The target was a bacterial hydrogenase iron-sulfur subunit.

Target sequence: MRLSEMNSNIHVIILACRQALPEPAGILEPLTRVGFTARLIPEPCSSKVESHQLLRILASEADLLWVVGCPANACQLVEGSRRMAKRVHYTQDYLKEIGLEAERLGLAFISAGSPGEVEATLQEIEKRARDLGPNPARARNLRAKESL

Starting minibinder sequence: QSETFRLTEAIAIAFMRDLQRMADEDLSDDPEAREEIEEIIDGIRRGVKRALELGSLELMQETVEFAEEKWAEMEAYRDAREAAAN

Structure prediction before any mutation:
Amino acid sequence: MRLSEMNSNIHVIILACRQALPEPAGILEPLTRVGFTARLIPEPCSSKVESHQLLRILASEADLLWVVGCPANACQLVEGSRRMAKRVHYTQDYLKEIGLEAERLGLAFISAGSPGEVEATLQEIEKRARDLGPNPARARNLRAKESL
Amino acid sequence: QSETFRLTEAIAIAFMRDLQRMADEDLSDDPEAREEIEEIIDGIRRGVKRALELGSLELMQETVEFAEEKWAEMEAYRDAREAAAN
């Protein structure tokens, strides 16, 4: 089995503000090249990332979810990145409580698509995908609303 | 309980905590809105309890749907207040 075939069952969702990743292809193309199913959900405001949103994505679409925002010193909304980080951490605690790996939810701060920061994020995503495999809690029942 | 059931329950619980945070951080000076949020949280808690008692994924999903509707209403209220303050 080729490594790209091993990855083809892994769905990676990137939830990112446009300022952090102005060119989504910069992260999506490398993920797809190694065999992941990858999609980006735009987040227009880091301060509006909520724990229920993150859990809903993991329940319906994602084996891994990466939340990507601007560094605090680059964020137009001064506290947006700090609030985002706190909510990601809080959501990681929820994953632990239900017996899922907190590492399925990741956090990255990227300055306007900086290539070094994108590459570091990609390397972490690839490592966790290989370590963790498919999300056993991911199901279509919350997405059943889409078929009604 | 399956992993799907447990994750659905966690979403409902996260809504309760996110609503409490909205009340405490965004609407701290609005006692009527805070009281409404407390009533919503109590409704979610009752839905979770009933779904757990019956082992029903469908009831847990309905509880999440209720929470989503109420979150959207309270979020719109908060956002309108924030816009009016500008």
């Amino acid at each position: 089995m080729r490594l790209s075939e091993m990855n083809s069952n892994i769905h990676v969702i990137i939830l990112a503000c446009r300022q952090a990743l102005p060119e989504p292809a910069g992260i999506l193309e490398p993920l797809t090249r190694v065999g992941f199913t990858a999609r980006l959900i735009p987040e227009p405001c880091s301060s509006k990332v909520e724990s229920h949103q993150l859990l809903r994505i993991l329940a319906s679409e994602a084996d891994l979810l990466w939340v990507v925002g601007c560094p605090a010193n680059a964020c137009q909304l001064v506290e947006g990145s700090r609030r985002m980080a706190k909510r990601v951490h809080y959501t990681q605690d929820y994953l632990k409580e239900i017996g899922l790996e907190a590492e399925r939810l990741g956090l990255a701060f990227i300055s306007a698509g900086s290539p070094g920061e994108v590459e570091a994020t990609l390397q972490e995503i690839e490592k966790r995908a290989r370590d963790l495999g498919p999300n056993p809690a991911r199901a279509r029942n919350l997405r059943a609303k889409e078929s009604l | 309980q399956s992993e799907t059931f447990r994750l659905t329950e966690a979403i409902a619980i996260a809504f309760m905590r996110d609503l409490q945070r909205m009340a405490d951080e965004d609407l701290s000076d609005d006692p009527e809105a805070r009281e409404e949020i407390e009533e919503i949280i109590d409704g979610i808690r009752r839905g979770v309890k009933r779904a757990l008692e019956l082992g029903s994924l469908e009831l847990m999903q309905e509880t999440v749907e209720f929470a989503e509707e109420k979150w959207a209403e309270m979020e719109a209220y908060r956002d309108a207040r924030e816009a009016a303050a500008n």

All structures and binding effects here were predicted by computer, not measured.

The first variant, E3M+L7D+I11N, had far lower predicted affinity than the starting design, which remained the reference. Binder Glu3 had rested against target Pro136 and Ala137, Leu7 in a hydrophobic patch including target Leu55, Ala59 and Ile98, and Ile11 against target Leu55 and Arg56. The variant could not be placed reliably on the target. Burying polar groups in that patch was probably costly, though no single mutation can be blamed.

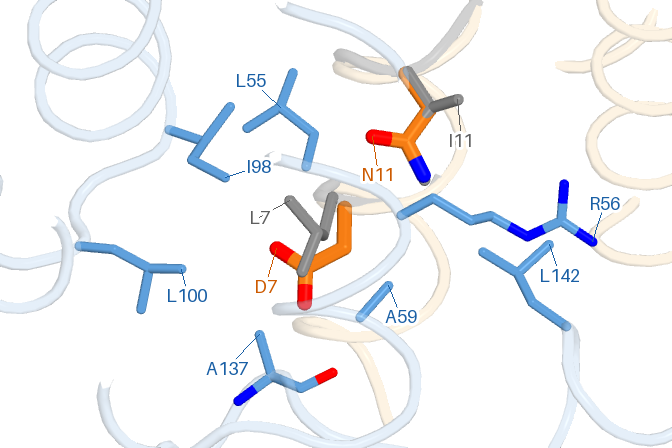
L7D and I11N, overlaid on the earlier design's pose near target Leu55, Arg56, Ala59 and Ile98, with old side chains gray, new ones orange and target residues blue. Here and below, any dashes link polar atoms that lie close in one sampled model; the text follows the consensus of the predictions, so the two can differ.

The model suggested that V64A left affinity lower than before. Both valine and alanine only grazed target Arg56 from this spot in the binder's third helix, but binder Leu7 lost its contact with target Leu55. Valine may have supported the interface indirectly, and it stayed.

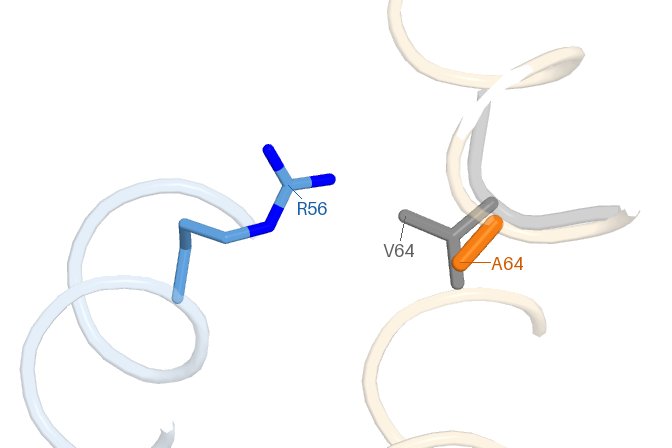
V64A beside target Arg56.

The predicted outcome of L7F+D18Y+E65R was a large loss of binding. In the reference, Leu7 occupied the hydrophobic patch, Asp18 hydrogen-bonded to target Ser51 and His52, and Glu65 had no stable partner on the target. The variant gave no trustworthy pose and was dropped. Aromatic rings may have been too bulky at either of the first two sites.

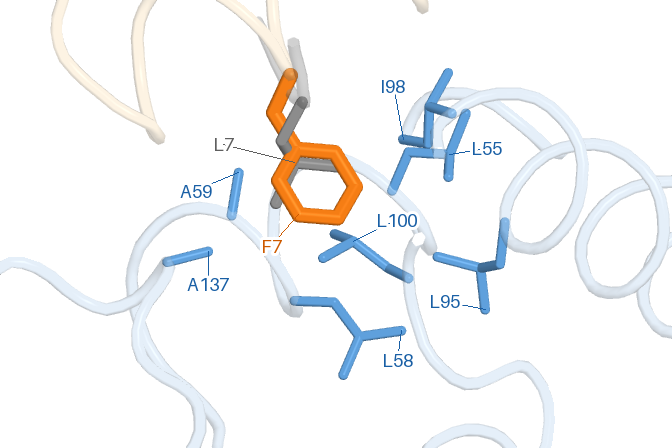
L7F among target Leu55, Leu58, Ala59, Ile98 and Ala137.

Honestly, the E3L mutant looked like a big improvement in the prediction. Near the start of the binder's first helix, leucine kept glutamate's contacts with target Pro136 and Ala137 and also reached target Gly99. These loop residues offer no charge to pair with a carboxylate, so a nonpolar side chain probably suited them better. This variant became the reference.

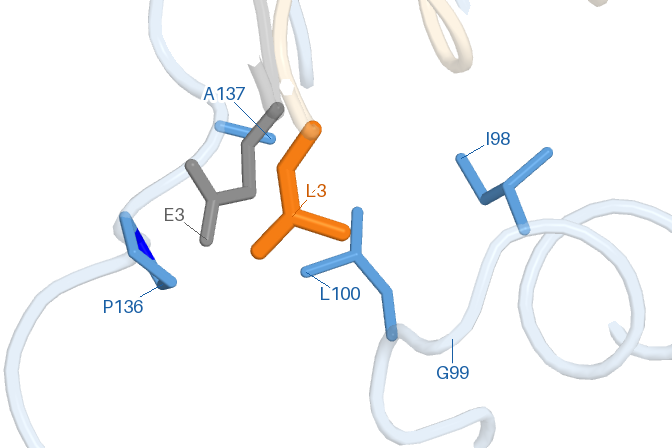
E3L with target Gly99, Pro136 and Ala137.

Predicted affinity for I11M was essentially unaltered. Methionine touched target Leu55 and Arg56, as isoleucine had, and extended to target Ala59. Meanwhile, binder Thr4 lost its hold on target Ala137 and Ala139, and binder Leu7 also slipped off Ala137. The gains and losses may have cancelled, and Ile11 stayed.

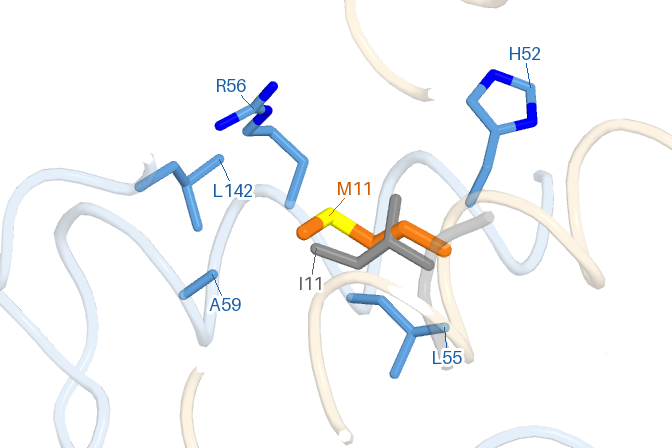
I11M near target Leu55, Arg56 and Ala59.

According to the model, R21E left affinity about where it was. Binder Arg21 had formed a salt bridge with target Glu50 while sitting near the like charges of target Arg83 and Arg87. Glutamate reversed the arrangement, pairing with the arginines but lying close to Glu50. On such a mixed surface, either charge seemed to bring both attraction and repulsion. The reference kept arginine.

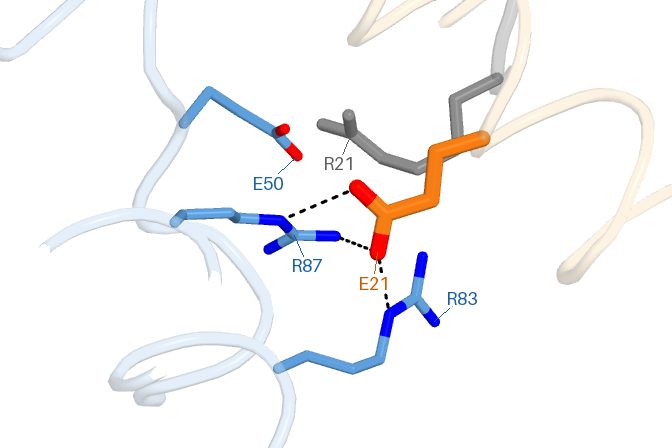
R21E with target Glu50, Arg83 and Arg87.

The computed outcome of D18E was no real change in binding. Like aspartate, glutamate hydrogen-bonded to the backbone of target Ser51 and His52 and to the His52 side chain, despite the nearby negative charge of target Glu50. The longer side chain touched more of this site, but the shared carboxylate was probably what mattered. Asp18 was retained.

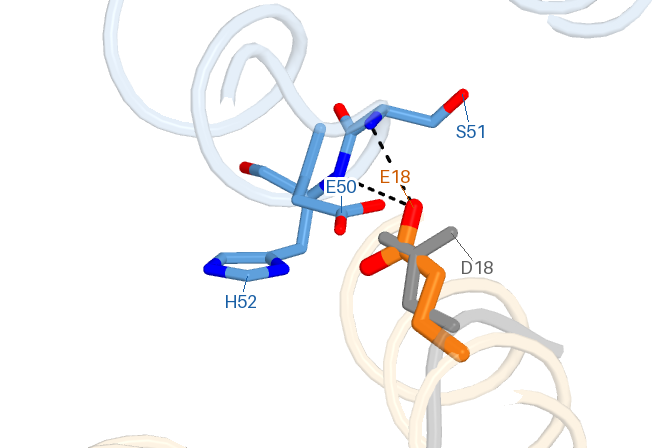
D18E at target Glu50, Ser51 and His52.

The E68V mutant looked like a step forward in predicted binding. In the binder's third helix, a salt bridge to target Arg56 gave way to nonpolar contact with the same residue. Binder Phe15 now reached that arginine too, while binder Thr4 lost its contacts with target Ala137 and Ala139. Arginine has a hydrocarbon stem as well as a charged tip, and covering it may have been worth more than an exposed ion pair. E68V joined E3L in the reference.

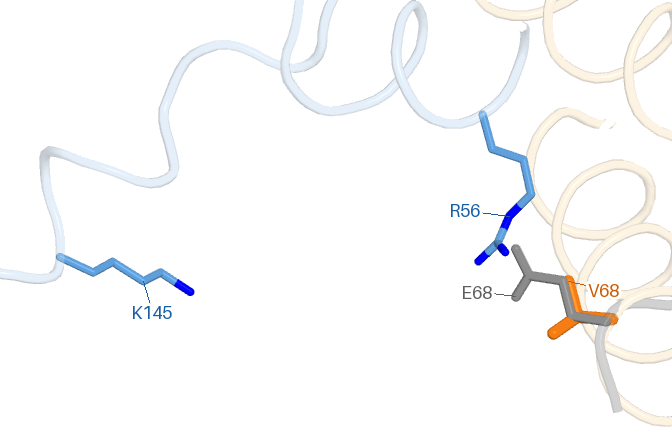
E68V near target Arg56 and Lys145.

For R17P, modelled affinity was about unchanged. Binder Arg17 only brushed target Tyr94 in the reference, and proline did the same, so there was little contact to lose. Proline usually strains the middle of a helix, and the contacts did not explain why no penalty appeared. The mutation was not carried forward.

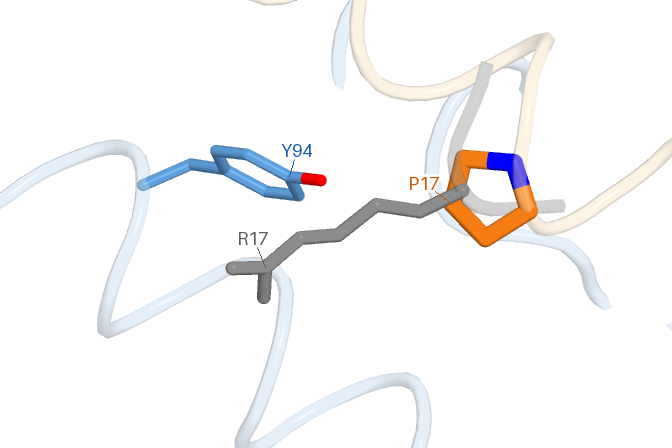
R17P beside target Tyr94.

The model put the affinity of R17E+D18E+V68E below that of the reference, which stood. Binder Glu17 gained a hydrogen bond to target Tyr90, Glu18 bonded to target Ser51 and His52, and Glu68 restored the salt bridge to target Arg56, while binder Phe15 lost touch with that arginine. Undoing the helpful E68V was a plausible cause, although this variant did not isolate it.

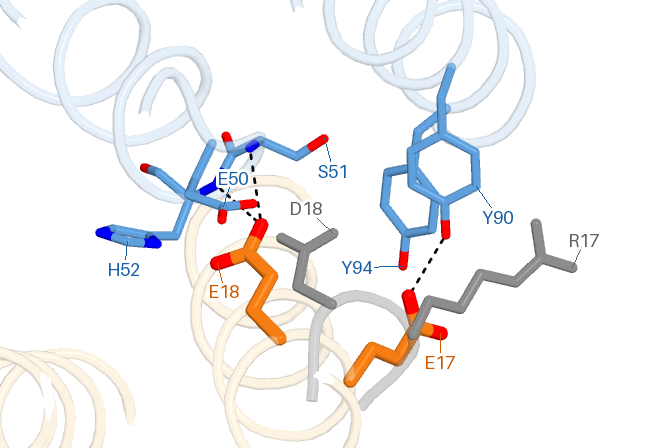
R17E and D18E with target Glu50, Ser51, His52, Tyr90 and Tyr94.

The result of T4E+R6M+F15H was a predicted loss of binding. Binder position 4 made only glancing contact before and after. Met6 still lay against target Ile98 but could not supply arginine's hydrogen bond to its backbone, and His15 kept phenylalanine's contact with target His52 while missing target Arg56. Either loss might have contributed, and none of the mutations was kept.

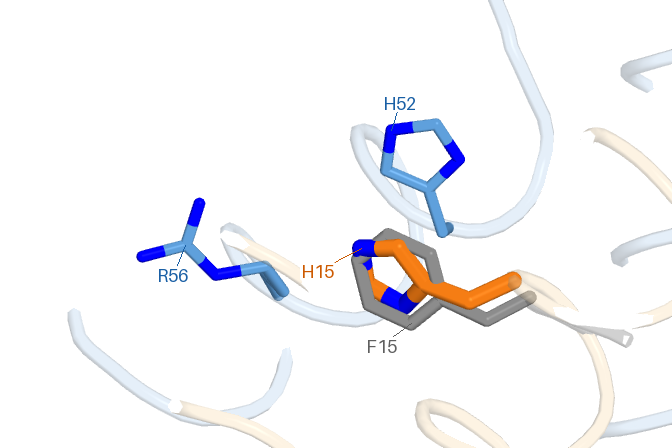
F15H near target His52 and Arg56.

Honestly, L7H+R17Q+R78V looked like a wash in the prediction. Binder His7 stayed in leucine's hydrophobic patch and hydrogen-bonded to the backbone of target Leu55, perhaps offsetting the cost of burying a polar ring. Gln17 turned a faint contact with target Tyr94 into a hydrogen bond, and Val78 removed a positive charge near target Lys48. However, binder Arg21 lost its salt bridge to target Glu50, and binder Val68 came away from target Arg56. The reference did not change.

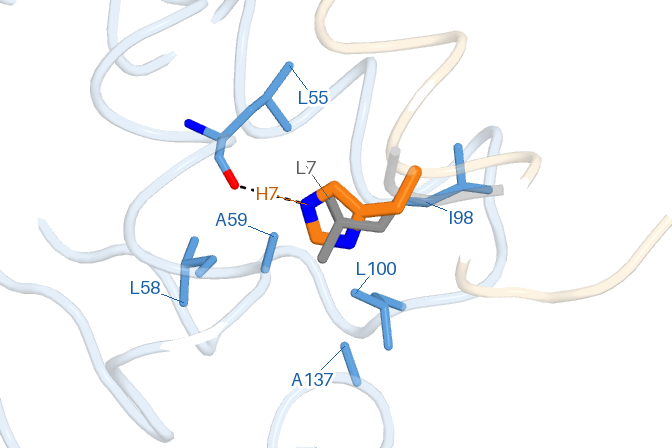
L7H among target Leu55, Leu58, Ala59 and Ile98.

Predicted affinity for F15N+R17L+D18H was compromised, and the variant was set aside. Binder Asn15 touched target His52 but no longer Arg56, and Leu17 made no lasting contact. His18 hydrogen-bonded to target Glu50 and His52, yet lacked aspartate's bond to the His52 backbone. Binder Ala14 and Trp71 also lost contact with target Tyr94 and Glu50, respectively. A carboxylate may suit that stretch of backbone better, though the other mutations clouded the comparison.

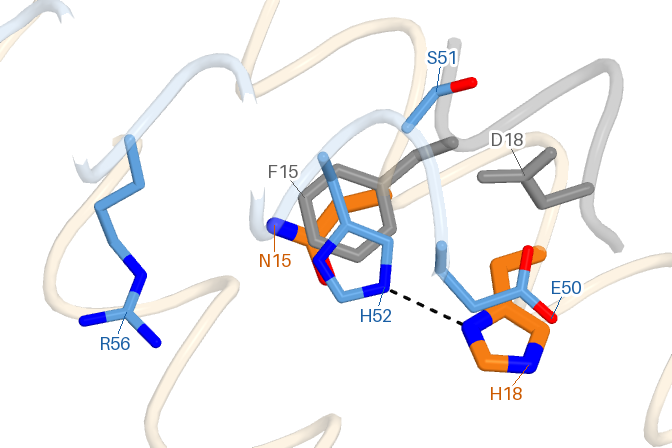
D18H and F15N with target Glu50, Ser51, His52 and Arg56.

The model suggested that I11V left affinity roughly where it had been. The smaller valine still reached target Leu55 and Arg56. Nearby contacts shifted both ways: binder Thr4 regained target Ala137 and Ala139, for instance, while binder Phe15 lost target Arg56. Together with I11M, this implied some freedom in the size of the nonpolar side chain here. Isoleucine remained.

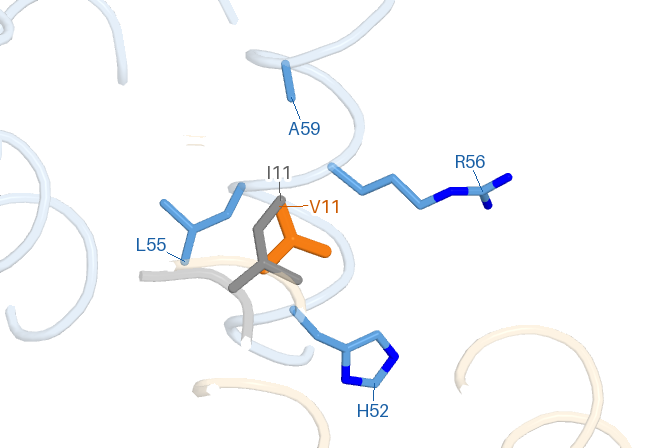
I11V near target Leu55 and Arg56.

The outcome of T8V+F15A+Q61I was a predicted gain in binding. Neither Thr8 nor Gln61 of the binder had steadily engaged the target in the reference. Now Val8 skimmed target Ala139, and Ile61, in the third helix, settled against target Asn141 and Leu142. Ala15 kept contact with target His52 but gave up Arg56. Binder Thr4 again hydrogen-bonded to the backbone of target Ala137, although binder Leu3 and Leu7 lost some contact. Better coverage of the target loop around Leu142 was a plausible explanation, but the credit belonged to the set, and all three mutations entered the reference.

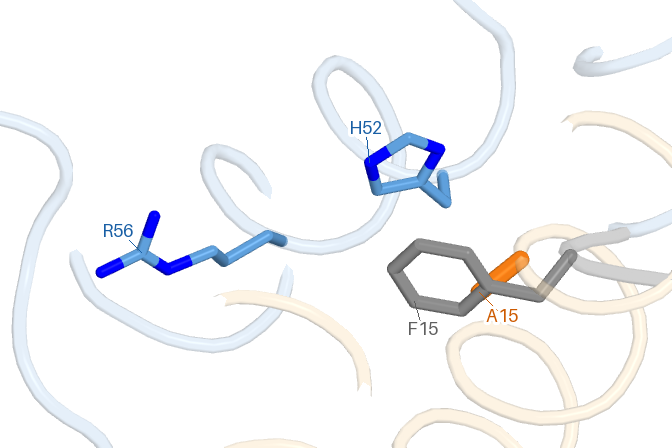
F15A beside target His52 and Arg56.

The R17K+D18E+V68A mutant looked like a draw in modelled binding. Binder Lys17 lost arginine's hydrogen bond to target Tyr94, while Glu18 preserved aspartate's bonds and added one to the side chain of target Ser51. Ala68 scarcely reached target Arg56, which formed a salt bridge with binder Glu65 instead. These shifts may have balanced out, and the reference held.

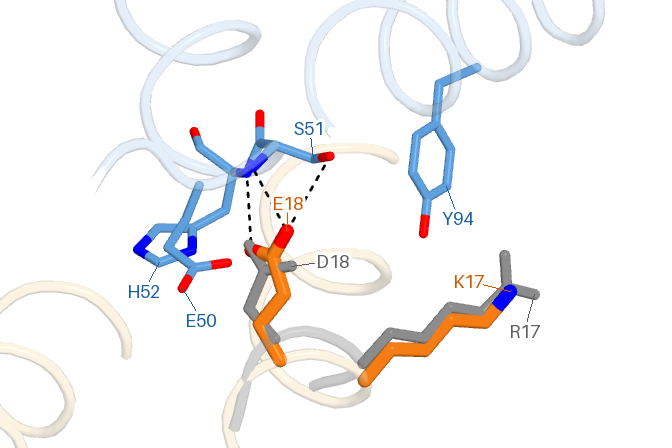
R17K and D18E with target Glu50, Ser51, His52 and Tyr94.

Computed affinity for L7V+R17L+E65Y fell sharply. Binder Val7 touched target Ala59, Ile98 and Ala137 just as leucine had, Leu17 lost the hydrogen bond to target Tyr94, and Tyr65 turned a marginal contact into hydrogen bonds with the backbone of target Asn141 and Arg143. The contacts did not explain so large a drop. Valine might fill the hydrophobic patch less well, but it was never tested alone there. The variant was discarded.

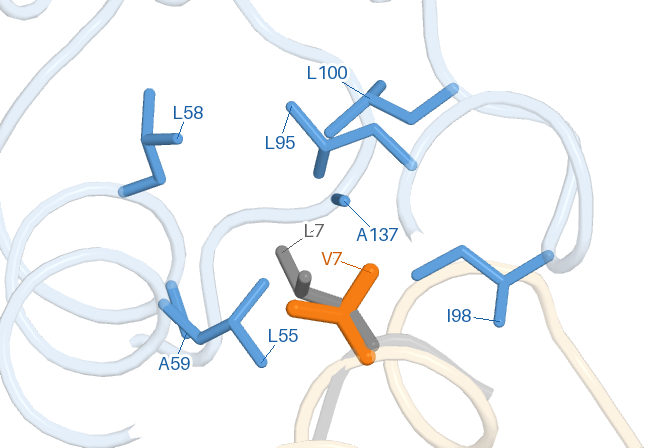
L7V among target Leu55, Ala59, Ile98 and Ala137.

The model indicated that I61V left affinity much as it was. Valine lay against target Asn141 and Leu142 just as isoleucine had, suggesting that either branched side chain could cover this part of the loop. The reference kept Ile61.

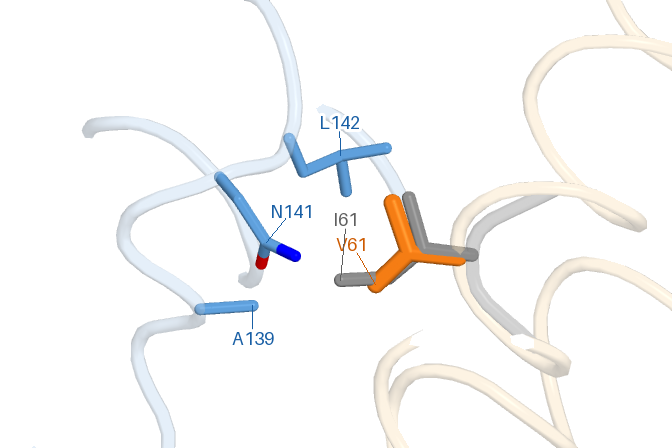
I61V near target Ala139, Asn141 and Leu142.

The best design overall was therefore E3L+T8V+F15A+Q61I+E68V, with a confidently modelled interface and far better predicted binding than the starting design.

Final sequence: QSLTFRLVEAIAIAAMRDLQRMADEDLSDDPEAREEIEEIIDGIRRGVKRALELGSLELMIETVEFAVEKWAEMEAYRDAREAAAN

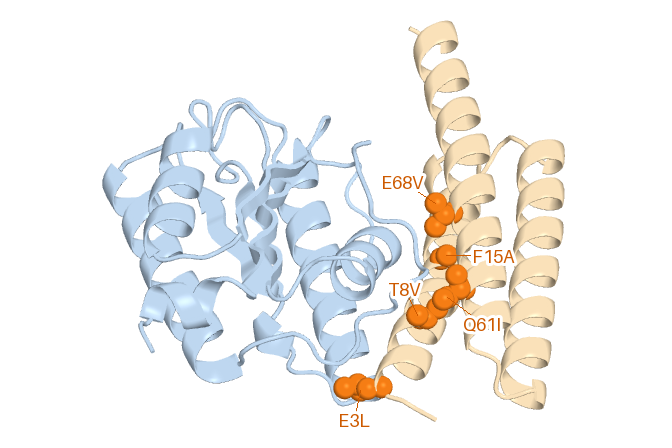
The whole final complex, with the target pale blue, the binder pale orange and the side chains that differ from the start as orange spheres.

Taken together, the predictions favored a binder whose first helix laid nonpolar side chains along the target: Leu3 against target Gly99 and Ala137, Leu7 against target Ala59 and Ile98, and Ile11 against target Leu55 and Arg56. Leucine in place of glutamate at position 3 was the clearest single gain. Position 11 also accepted methionine or valine, whereas leucine was the safest choice at position 7, with histidine tolerated in one combination. On the third helix, the predictions favored branched nonpolar residues: valine at 68 against target Arg56, isoleucine or valine at 61 against target Asn141 and Leu142, and valine over alanine at 64.

Polar contacts completed the modelled interface. Binder Thr4 and Arg6 hydrogen-bonded to the target backbone, and either aspartate or glutamate at position 18 engaged target Ser51 and His52. Binder Ala14, Ala15 and Trp71 surrounded that histidine, and binder Asp79 paired with target Lys48. Binder positions 17 and 21 appeared more forgiving.

The predictions argued against glutamate at binder positions 3 and 68, even where it offered a salt bridge. They also advised caution with aspartate, phenylalanine or valine at 7, asparagine at 11, polar residues at 15, leucine at 17, and tyrosine or histidine at 18, although all of these were seen only alongside other mutations.